Scientist: The target is a DUF3297 family protein from Betaproteobacteria: MNDTPAAPPLPDRLSLDPRSPHHVAAAFQRDIGIRLNGKERSDVEEYCISEGWVKVAAGRTVDRKGRPLLIKLKGTVEAFYR

The starting antibody Fv, numbered sequentially along its heavy (H:) and light (L:) chains, is: VH: EVQLVESGPSLVKPSQTLSLTCSVTGDSINIDYWNWIRKFPGNKLEFMGYIGAFGVIYYKPSLKSRISITRDTSKNQYFLQLNSVTAEDTATYYCARSYAGQEYLYGSFDYWGQGTSVTVSS VL: DIQMTQTTSSLSASLGDGITISCRASQDIGNALNWYQQKPDGTVKLLIYYTSNLASGVPSRFSGSGSGTDYSLTISNLEQEDIATYFCQQYYNYPWTFGGGTKLEIK

The predicted pose of the binder on its target:
């Protein structure tokens, strides 16, 4: 139907933050799902498959310099296009 | 230019589900956060929650049992469902973009829709 | 939840005047504080982010200040287009919360 360009292979590391050096805009042309230890999550803001972690928001949203606070959770990471 | 437009019914009966659509042009809803905010009579604003890239979701805890925010990225639209409404859900509902990025703009709503008025009444 | 209080719900001022709108948080919010303008037609615009930074396209007669729990929006040299309701908003902790608004009228 629509001529959607093929999405690239999902990177080893990907951030949803457009200003991150690990942001790949082309990957976000399709919905991306993330699993940690086999369970899909809805709070992931960055992942790295080879290093085995995801970053998720902490209970606080920002530090005193207005920077978002993320915590790293270790485990087996899978990323997939929906 | 980024534009957000809310649509949906203006009148909903108590106990029913309120369903609203936000249509976005000029930007992709696959990036950053896409929010629902409502303004009650008397000018009180309430942040309700968002959906974003990777399917990230946040719901205000007081609404968590009744709210669902979803999206259709092929249409560049996202949606609000609020179950079991009462007269206290009467408000103007806004969609708005906020940054997922770092530093000072995080948590800022930089583009808003015009709002859609919803009355919950028998 | 962090409560944001704007004790003045409405103001009336003359063209060319300066005004200050106050916003108080129920706890220290680390300057994670924004200001919004809602015009009578319903249009909402980000004015100030992170206490004192002007959003794109916002005139320099708007300024923000504060720290800890106490924050202010200052509008100098009031113009007719400044008729609006002004809201503060914190993003230090979830859920993000707004002040009750201050409606500005020009006499």
């Amino acid at each position: 139907m629509n001529d959607t360009p093929a999405a690239p292979p999902l990177p080893d590391r990907l951030s949803l933050d457009p200003r991150s050096p690990h942001h790949v805009a082309a990957a976000f042309q399709r919905d991306i799902g993330i699993r940690l230890n086999g369970k899909e999550r809805s709070d992931v803001e960055e992942y790295c498959i080879s290093e085995g972690w995801v970053k998720v928001a902490a209970g606080r949203t920002v530090d005193r310099k207005g920077r978002p606070l993320l915590i790293k959770l270790k485990g087996t990471v899978e990323a997939f296009y929906r | 230019e980024v534009q957000l437009v809310e649509s949906g019914p203006s009148l909903v009966k108590p106990s029913q589900t309120l369903s609203l659509t936000c249509s976005v042009t000029g930007d992709s809803i696959n990036i950053d956060y896409w929010n629902w905010i409502r303004k009650f009579p008397g000018n009180k604003l309430e942040f309700m929650g968002y959906i974003g890239a990777f399917g990230v979701i946040y719901y205000k805890p007081s609404l968590k049992s009744r709210i669902s925010i979803t999206r259709d990225t092929s249409k560049n639209q996202y949606f609000l469902q609020l179950n079991s409404v009462t007269a206290e859900d009467t408000a103007t509902y806004y969609c708005a973009r906020s940054y997922a990025g770092q530093e000072y703009l995080y948590g800022s709503f930089d583009y808003w829709g015009q709002g859609t008025s919803v009355t919950v009444s028998s | 939840d962090i409560q944001m209080t704007q004790t003045t719900s409405s103001l009336s001022a003359s063209l060319g005047d300066g005004i200050t709108i106050s916003c108080r948080a129920s706890q220290d919010i680390g300057n994670a504080l924004n200001w919004y303008q809602q015009k009578p037609d319903g249009t909402v615009k980000l004015l100030i982010y992170y206490t004192s930074n002007l959003a794109s396209g916002v005139p320099s007669r708007f300024s923000g200040s504060g720290s800890g729990t106490d924050y202010s929006l200052t509008i100098s040299n009031l113009e007719q287009e400044d008729i609006a309701t002004y809201f503060c908003q914190q993003y230090y902790n979830y859920p993000w919360t707004f002040g009750g608004g201050t409606k500005l009228e020009i006499k």

All structures and binding effects here are computed, not measured.

The first design is H:F54I+H:L105I+H:Y106R. H:F54 nestles among target residues including L14, L16, F28, I32 and I34, H:Y106 meets target V62 and P68, and H:L105 has no lasting contact. What's the binding verdict?

Colleague: Unfavorable: much weaker predicted binding, with no reliable bound arrangement. Losing aromatic rings from greasy surfaces may be why, though the mutations can't be separated.

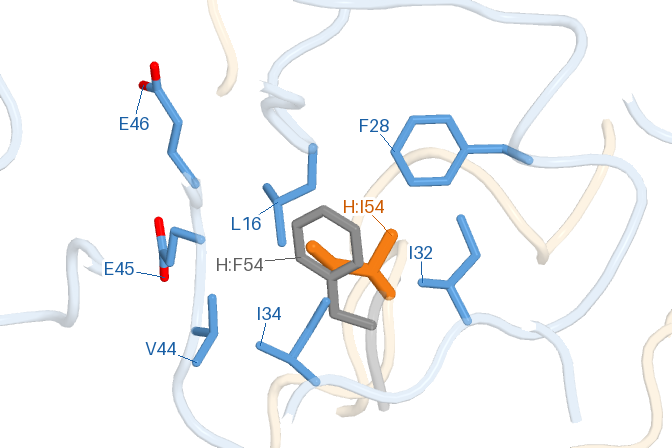
H:F54I is overlaid on the parent's pose, old side chain gray and new orange, with target L16, F28, I32, I34, V44, E45 and E46 blue. The close-ups each come from a single predicted structure, whose polar contacts are dashed; the discussion ignores those that don't recur across predictions.

Scientist: Is complex formation favored by H:F54I+H:V56H+L:Y91L? Beside H:F54's pocket, H:V56 touches target L16 and S42 through V44, while L:Y91 meets target V62.

Colleague: Strongly disfavored, the predictions say, again without a convincing placement. Isoleucine may underfill the pocket, but it isn't tested alone.

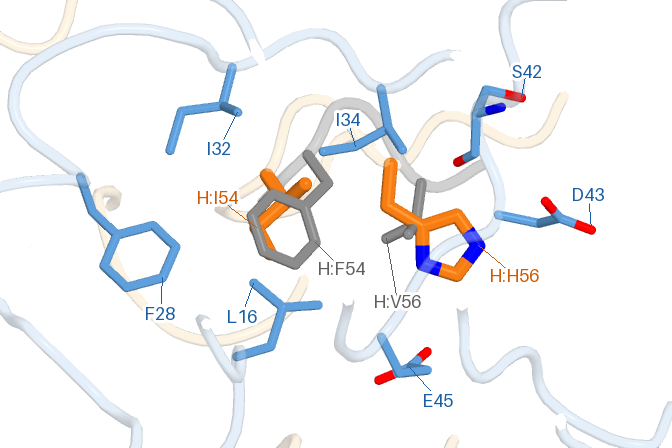
H:F54I+H:V56H appears with target L16, F28, I32, I34, S42, D43 and E45.

Scientist: How would binding shift with just H:L105T, where leucine has no regular target partner?

Colleague: It would likely weaken greatly. Threonine finds no partner either, so the contacts don't explain this.

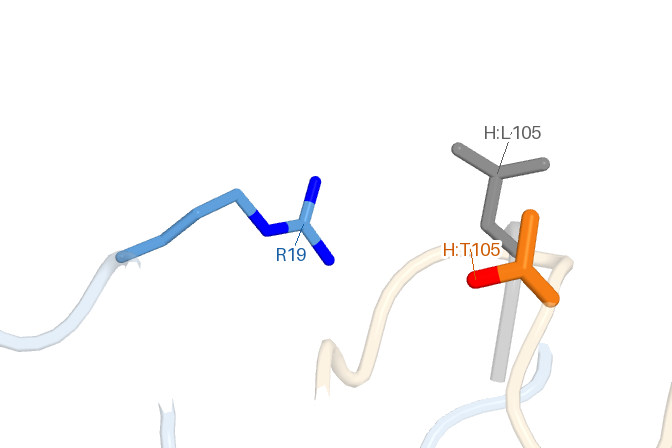
H:L105T is shown with target R19.

Scientist: What happens with L:Y91K+L:N93S+L:Y94L in CDR-L3? L:Y91 touches target V62, L:N93 touches target R60, and L:Y94 nothing consistently.

Colleague: Predicted binding improves, making this the parent. L:L94 lies against target R60 and forms a backbone-to-backbone hydrogen bond with it. That may outweigh L:K91 and L:S93 merely grazing the target and H:V56 leaving target L16.

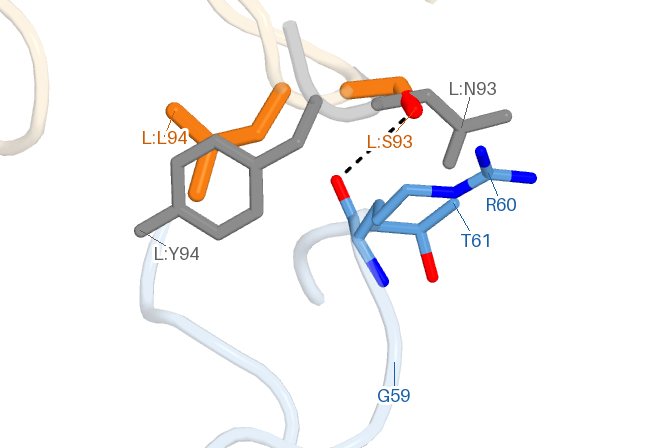
L:N93S+L:Y94L appears with target G59, R60 and T61.

Scientist: H:G101 skims target D17, R67 and P68, H:Y106 covers target V62, G66 and P68, and L:Y50 touches target G66 and hydrogen-bonds to R64's backbone. What's the verdict on H:G101K+H:Y106F+L:Y50D?

Colleague: Unfavorable: far weaker predicted binding, with no dependable pose. Lysine may crowd the interface, or aspartate may fall short of tyrosine's hydrogen-bond partner.

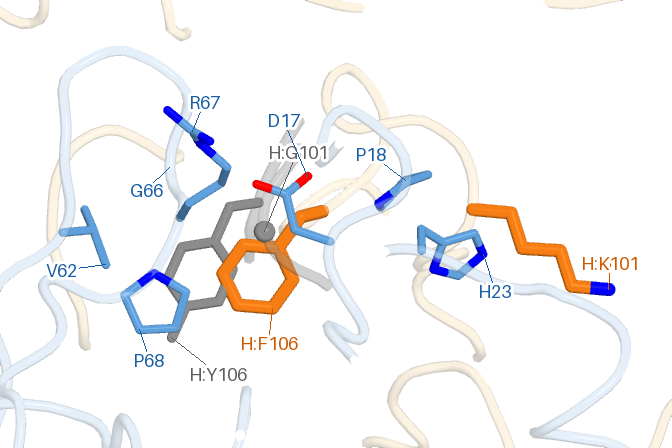
H:G101K+H:Y106F is drawn with target D17, P18, H23, V62, G66, R67 and P68.

Scientist: L:A32, in CDR-L1, makes no sustained contact. Does L:A32L favor the complex or disfavor it?

Colleague: It is predicted to favor it, and becomes the parent. Leucine reaches target G66, plausibly covering backbone that glycine leaves exposed. H:V56 regains target L16, while L:Y92 loses its packing against target V62.

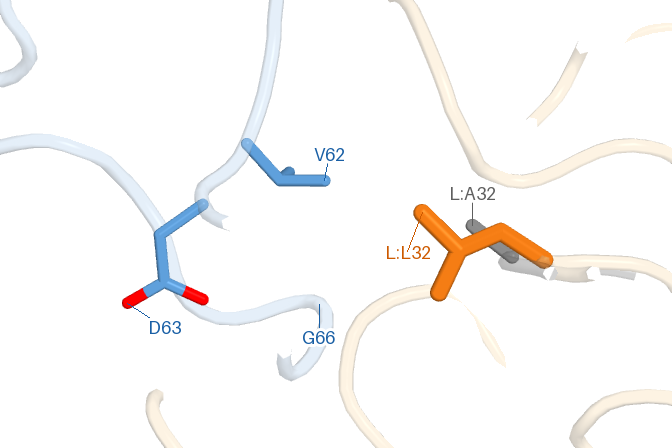
L:A32L is shown with target V62, D63 and G66.

Scientist: H:A53 rests against target L16 and F28. How would H:A53G shift binding?

Colleague: It is expected to weaken sharply. Glycine hardly reaches either residue, suggesting that alanine's methyl supplies useful hydrophobic contact in this parent.

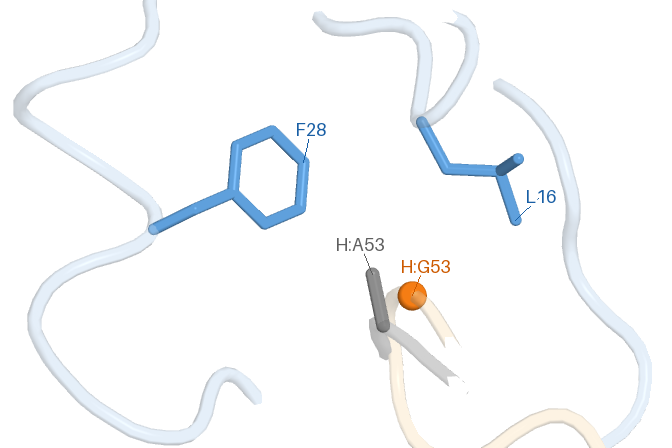
H:A53G appears with target L16 and F28.

Scientist: What happens with H:I31N+H:Y104L+L:P95Y? H:I31 brushes target P18, H:Y104 has packing and a backbone hydrogen bond with target K65, and L:P95 grazes target R60.

Colleague: Modelled binding deteriorates badly. H:N31 skims target F28, L:Y95 leans on target R60, and H:L104 touches target K65 without the bond. H:Y33 also loses its hydrogen bond to target E45, so added packing elsewhere may not repay the lost bonds.

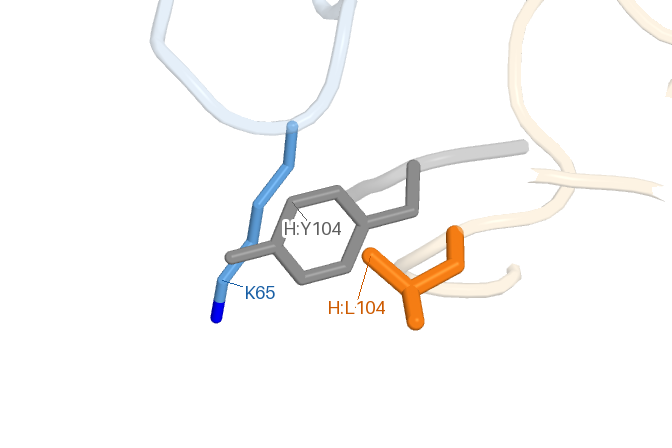
H:Y104L is drawn with target K65.

Scientist: And the verdict on H:V56T+L:N31D+L:L32A? H:V56 contacts target L16, S42 and D43, L:L32 covers target G66, and L:N31 has no stable partner.

Colleague: Unfavorable: much weaker computed binding. H:T56 keeps target D43 and hydrogen-bonds to V44's backbone, but leaves L16 and S42, while L:A32 loses target G66. Reduced nonpolar contact is a plausible cause.

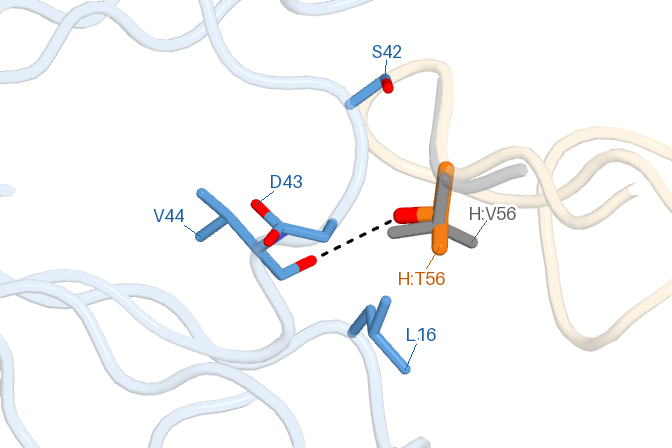
H:V56T appears with target L16, S42, D43 and V44.

Scientist: H:E103 forms a salt bridge with target K65, H:Y106 covers target V62, G66 and P68, and L:L94 bonds to target R60. Is association favored by H:E103R+H:Y106W+L:L94Y?

Colleague: Heavily disfavored in the predictions, with no trustworthy pose. Arginine may repel this basic target loop, and the larger rings may not fit.

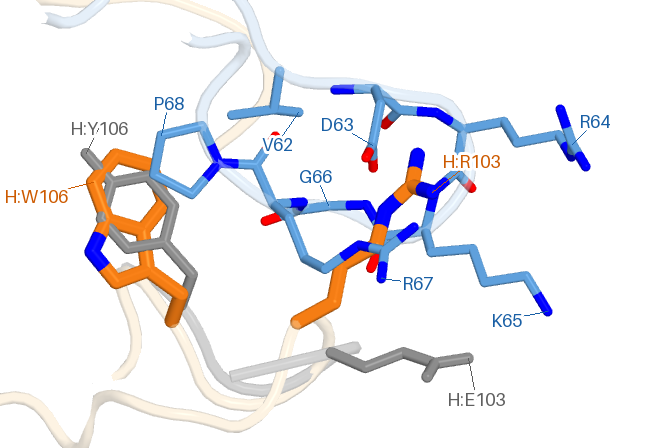
H:E103R+H:Y106W is overlaid on the parent's pose beside target V62 through P68.

Scientist: How would binding shift with L:G30S+L:L32A+L:A55Y? Of these, only L:L32 steadily touches the target, at G66.

Colleague: It is predicted to weaken. None of the new residues engages the target. Although L:Y50 picks up target G66, losing leucine is the likeliest cause, given its earlier benefit alone.

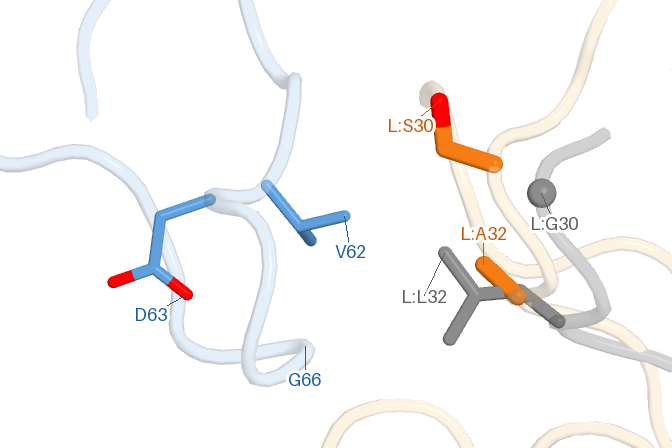
L:G30S+L:L32A is shown with target V62, D63 and G66.

Scientist: What happens with H:V56K, replacing the valine against target L16, S42 and D43?

Colleague: Predicted binding stays about level, so the parent remains. Lysine keeps target D43 and forms a salt bridge with E45, perhaps just offsetting the lost packing and the cost of partly burying a charge.

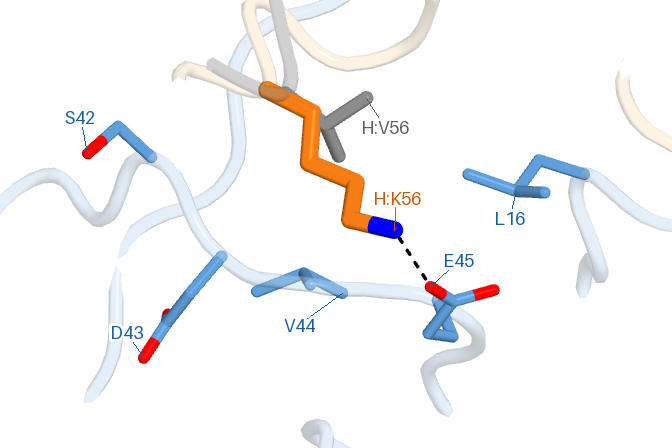
H:V56K appears with target L16 and S42 through E45.

Scientist: H:V56Q+H:E103Q+H:Y106T replaces that same valine, the glutamate paired with target K65, and the ring over target V62, G66 and P68. What's the verdict?

Colleague: Unfavorable: far weaker expected binding, and no credible placement. Neutralizing the charge and shrinking the ring could both loosen the hold on the target's loop.

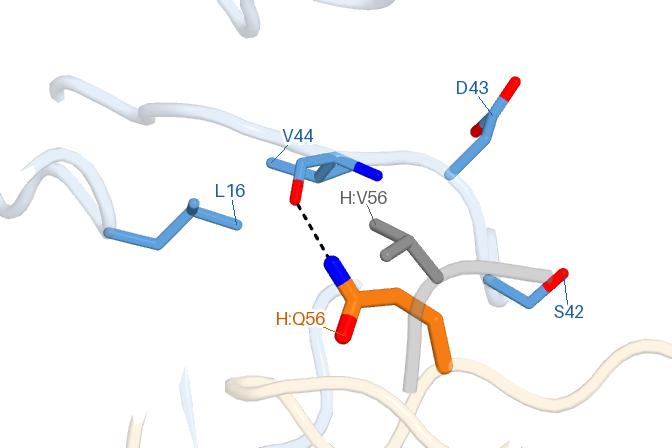
H:V56Q is drawn with target L16, S42, D43 and V44.

Scientist: H:L105 still lacks a steady contact. Is complex formation favored by H:L105T in the current parent?

Colleague: Favored, by prediction, and it becomes the parent. Threonine itself stays disengaged, but H:N30 bonds to target Q29's backbone, H:I31 meets target F28, and L:S93 meets target T61. Other contacts go, including H:Y104's bond to target K65. The effect may be indirect and depend on the light-chain mutations acquired since its earlier test.

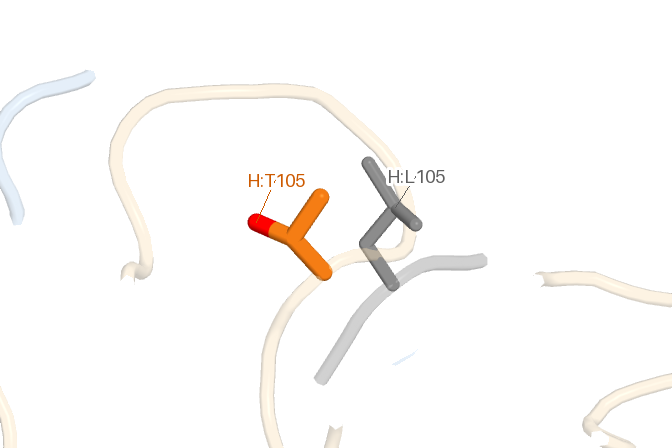
H:L105T is shown with no target residue near enough to draw.

Scientist: How would H:A53G shift binding now, with alanine still against target L16 and F28?

Colleague: It is again predicted to weaken greatly. Both contacts fade, and apparently nothing here compensates for the missing methyl.

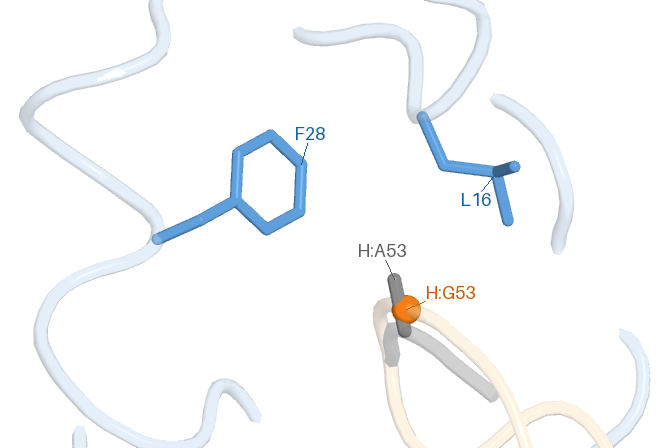
H:A53G is drawn with target L16 and F28.

Scientist: What happens with H:I31L+H:A53G+H:V56K? H:I31 touches target H23 and F28, H:A53 target L16 and F28, and H:V56 target L16 and D43.

Colleague: Predicted binding improves, giving a new parent. H:L31 keeps both contacts, H:G53 grazes target L16 and V44, and H:K56 lies along target S42 and D43 with a salt bridge to E45. H:E103 adds a salt bridge to target R19, and H:Y104 recovers its backbone bond. Glycine's flexibility might help the loop accommodate lysine, but no single mutation can take the credit.

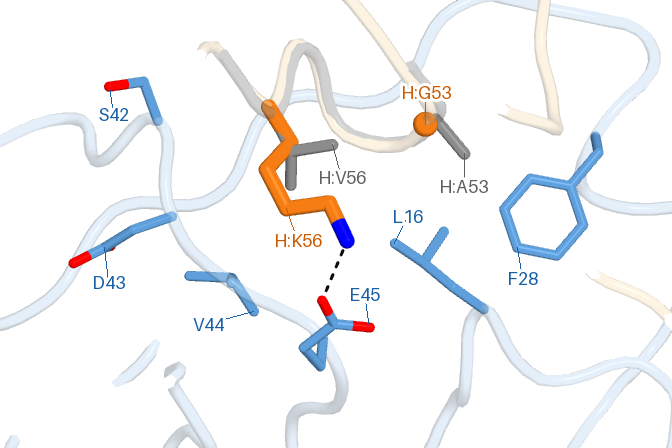
H:A53G+H:V56K appears with target L16, F28 and S42 through E45.

Scientist: Which design is best overall?

Colleague: That one, predicted to bind far better than the start, with a confidently modelled interface. It carries H:I31L+H:A53G+H:V56K+H:L105T+L:A32L+L:Y91K+L:N93S+L:Y94L: VH: EVQLVESGPSLVKPSQTLSLTCSVTGDSINLDYWNWIRKFPGNKLEFMGYIGGFGKIYYKPSLKSRISITRDTSKNQYFLQLNSVTAEDTATYYCARSYAGQEYTYGSFDYWGQGTSVTVSS VL: DIQMTQTTSSLSASLGDGITISCRASQDIGNLLNWYQQKPDGTVKLLIYYTSNLASGVPSRFSGSGSGTDYSLTISNLEQEDIATYFCQQKYSLPWTFGGGTKLEIK

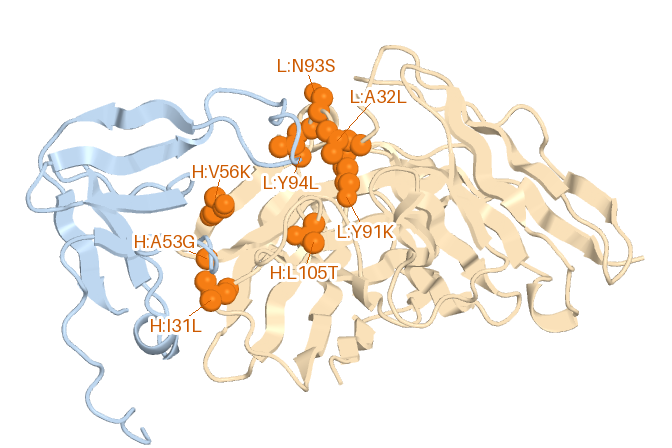
The final complex shows the target pale blue, the binder pale orange and the mutated side chains as orange spheres.

Scientist: So what does this target want from a binder?

Colleague: The predictions favor an aromatic ring at H:F54, filling the target's hydrophobic pocket around L16, F28, I32 and I34, with aliphatic H:L31 nearby. Along the target's R60 to P68 loop, they favor tyrosine at H:Y106, leucine's reach at L:L32, and backbone hydrogen bonds from L:Y92, L:L94 and H:Y104. Complementary charges surround these: H:E103 with target R19 and K65, H:R71 with target D31, L:D1 with target R60, and H:K56 with target E45, though that lysine alone brings no gain.

They argue against shortening L:L32 and against replacing H:F54, H:Y106 or H:E103, although those three only change alongside other mutations. H:L105T and H:A53G depend on context: each is predicted to be very costly in some settings, yet both belong to the best design.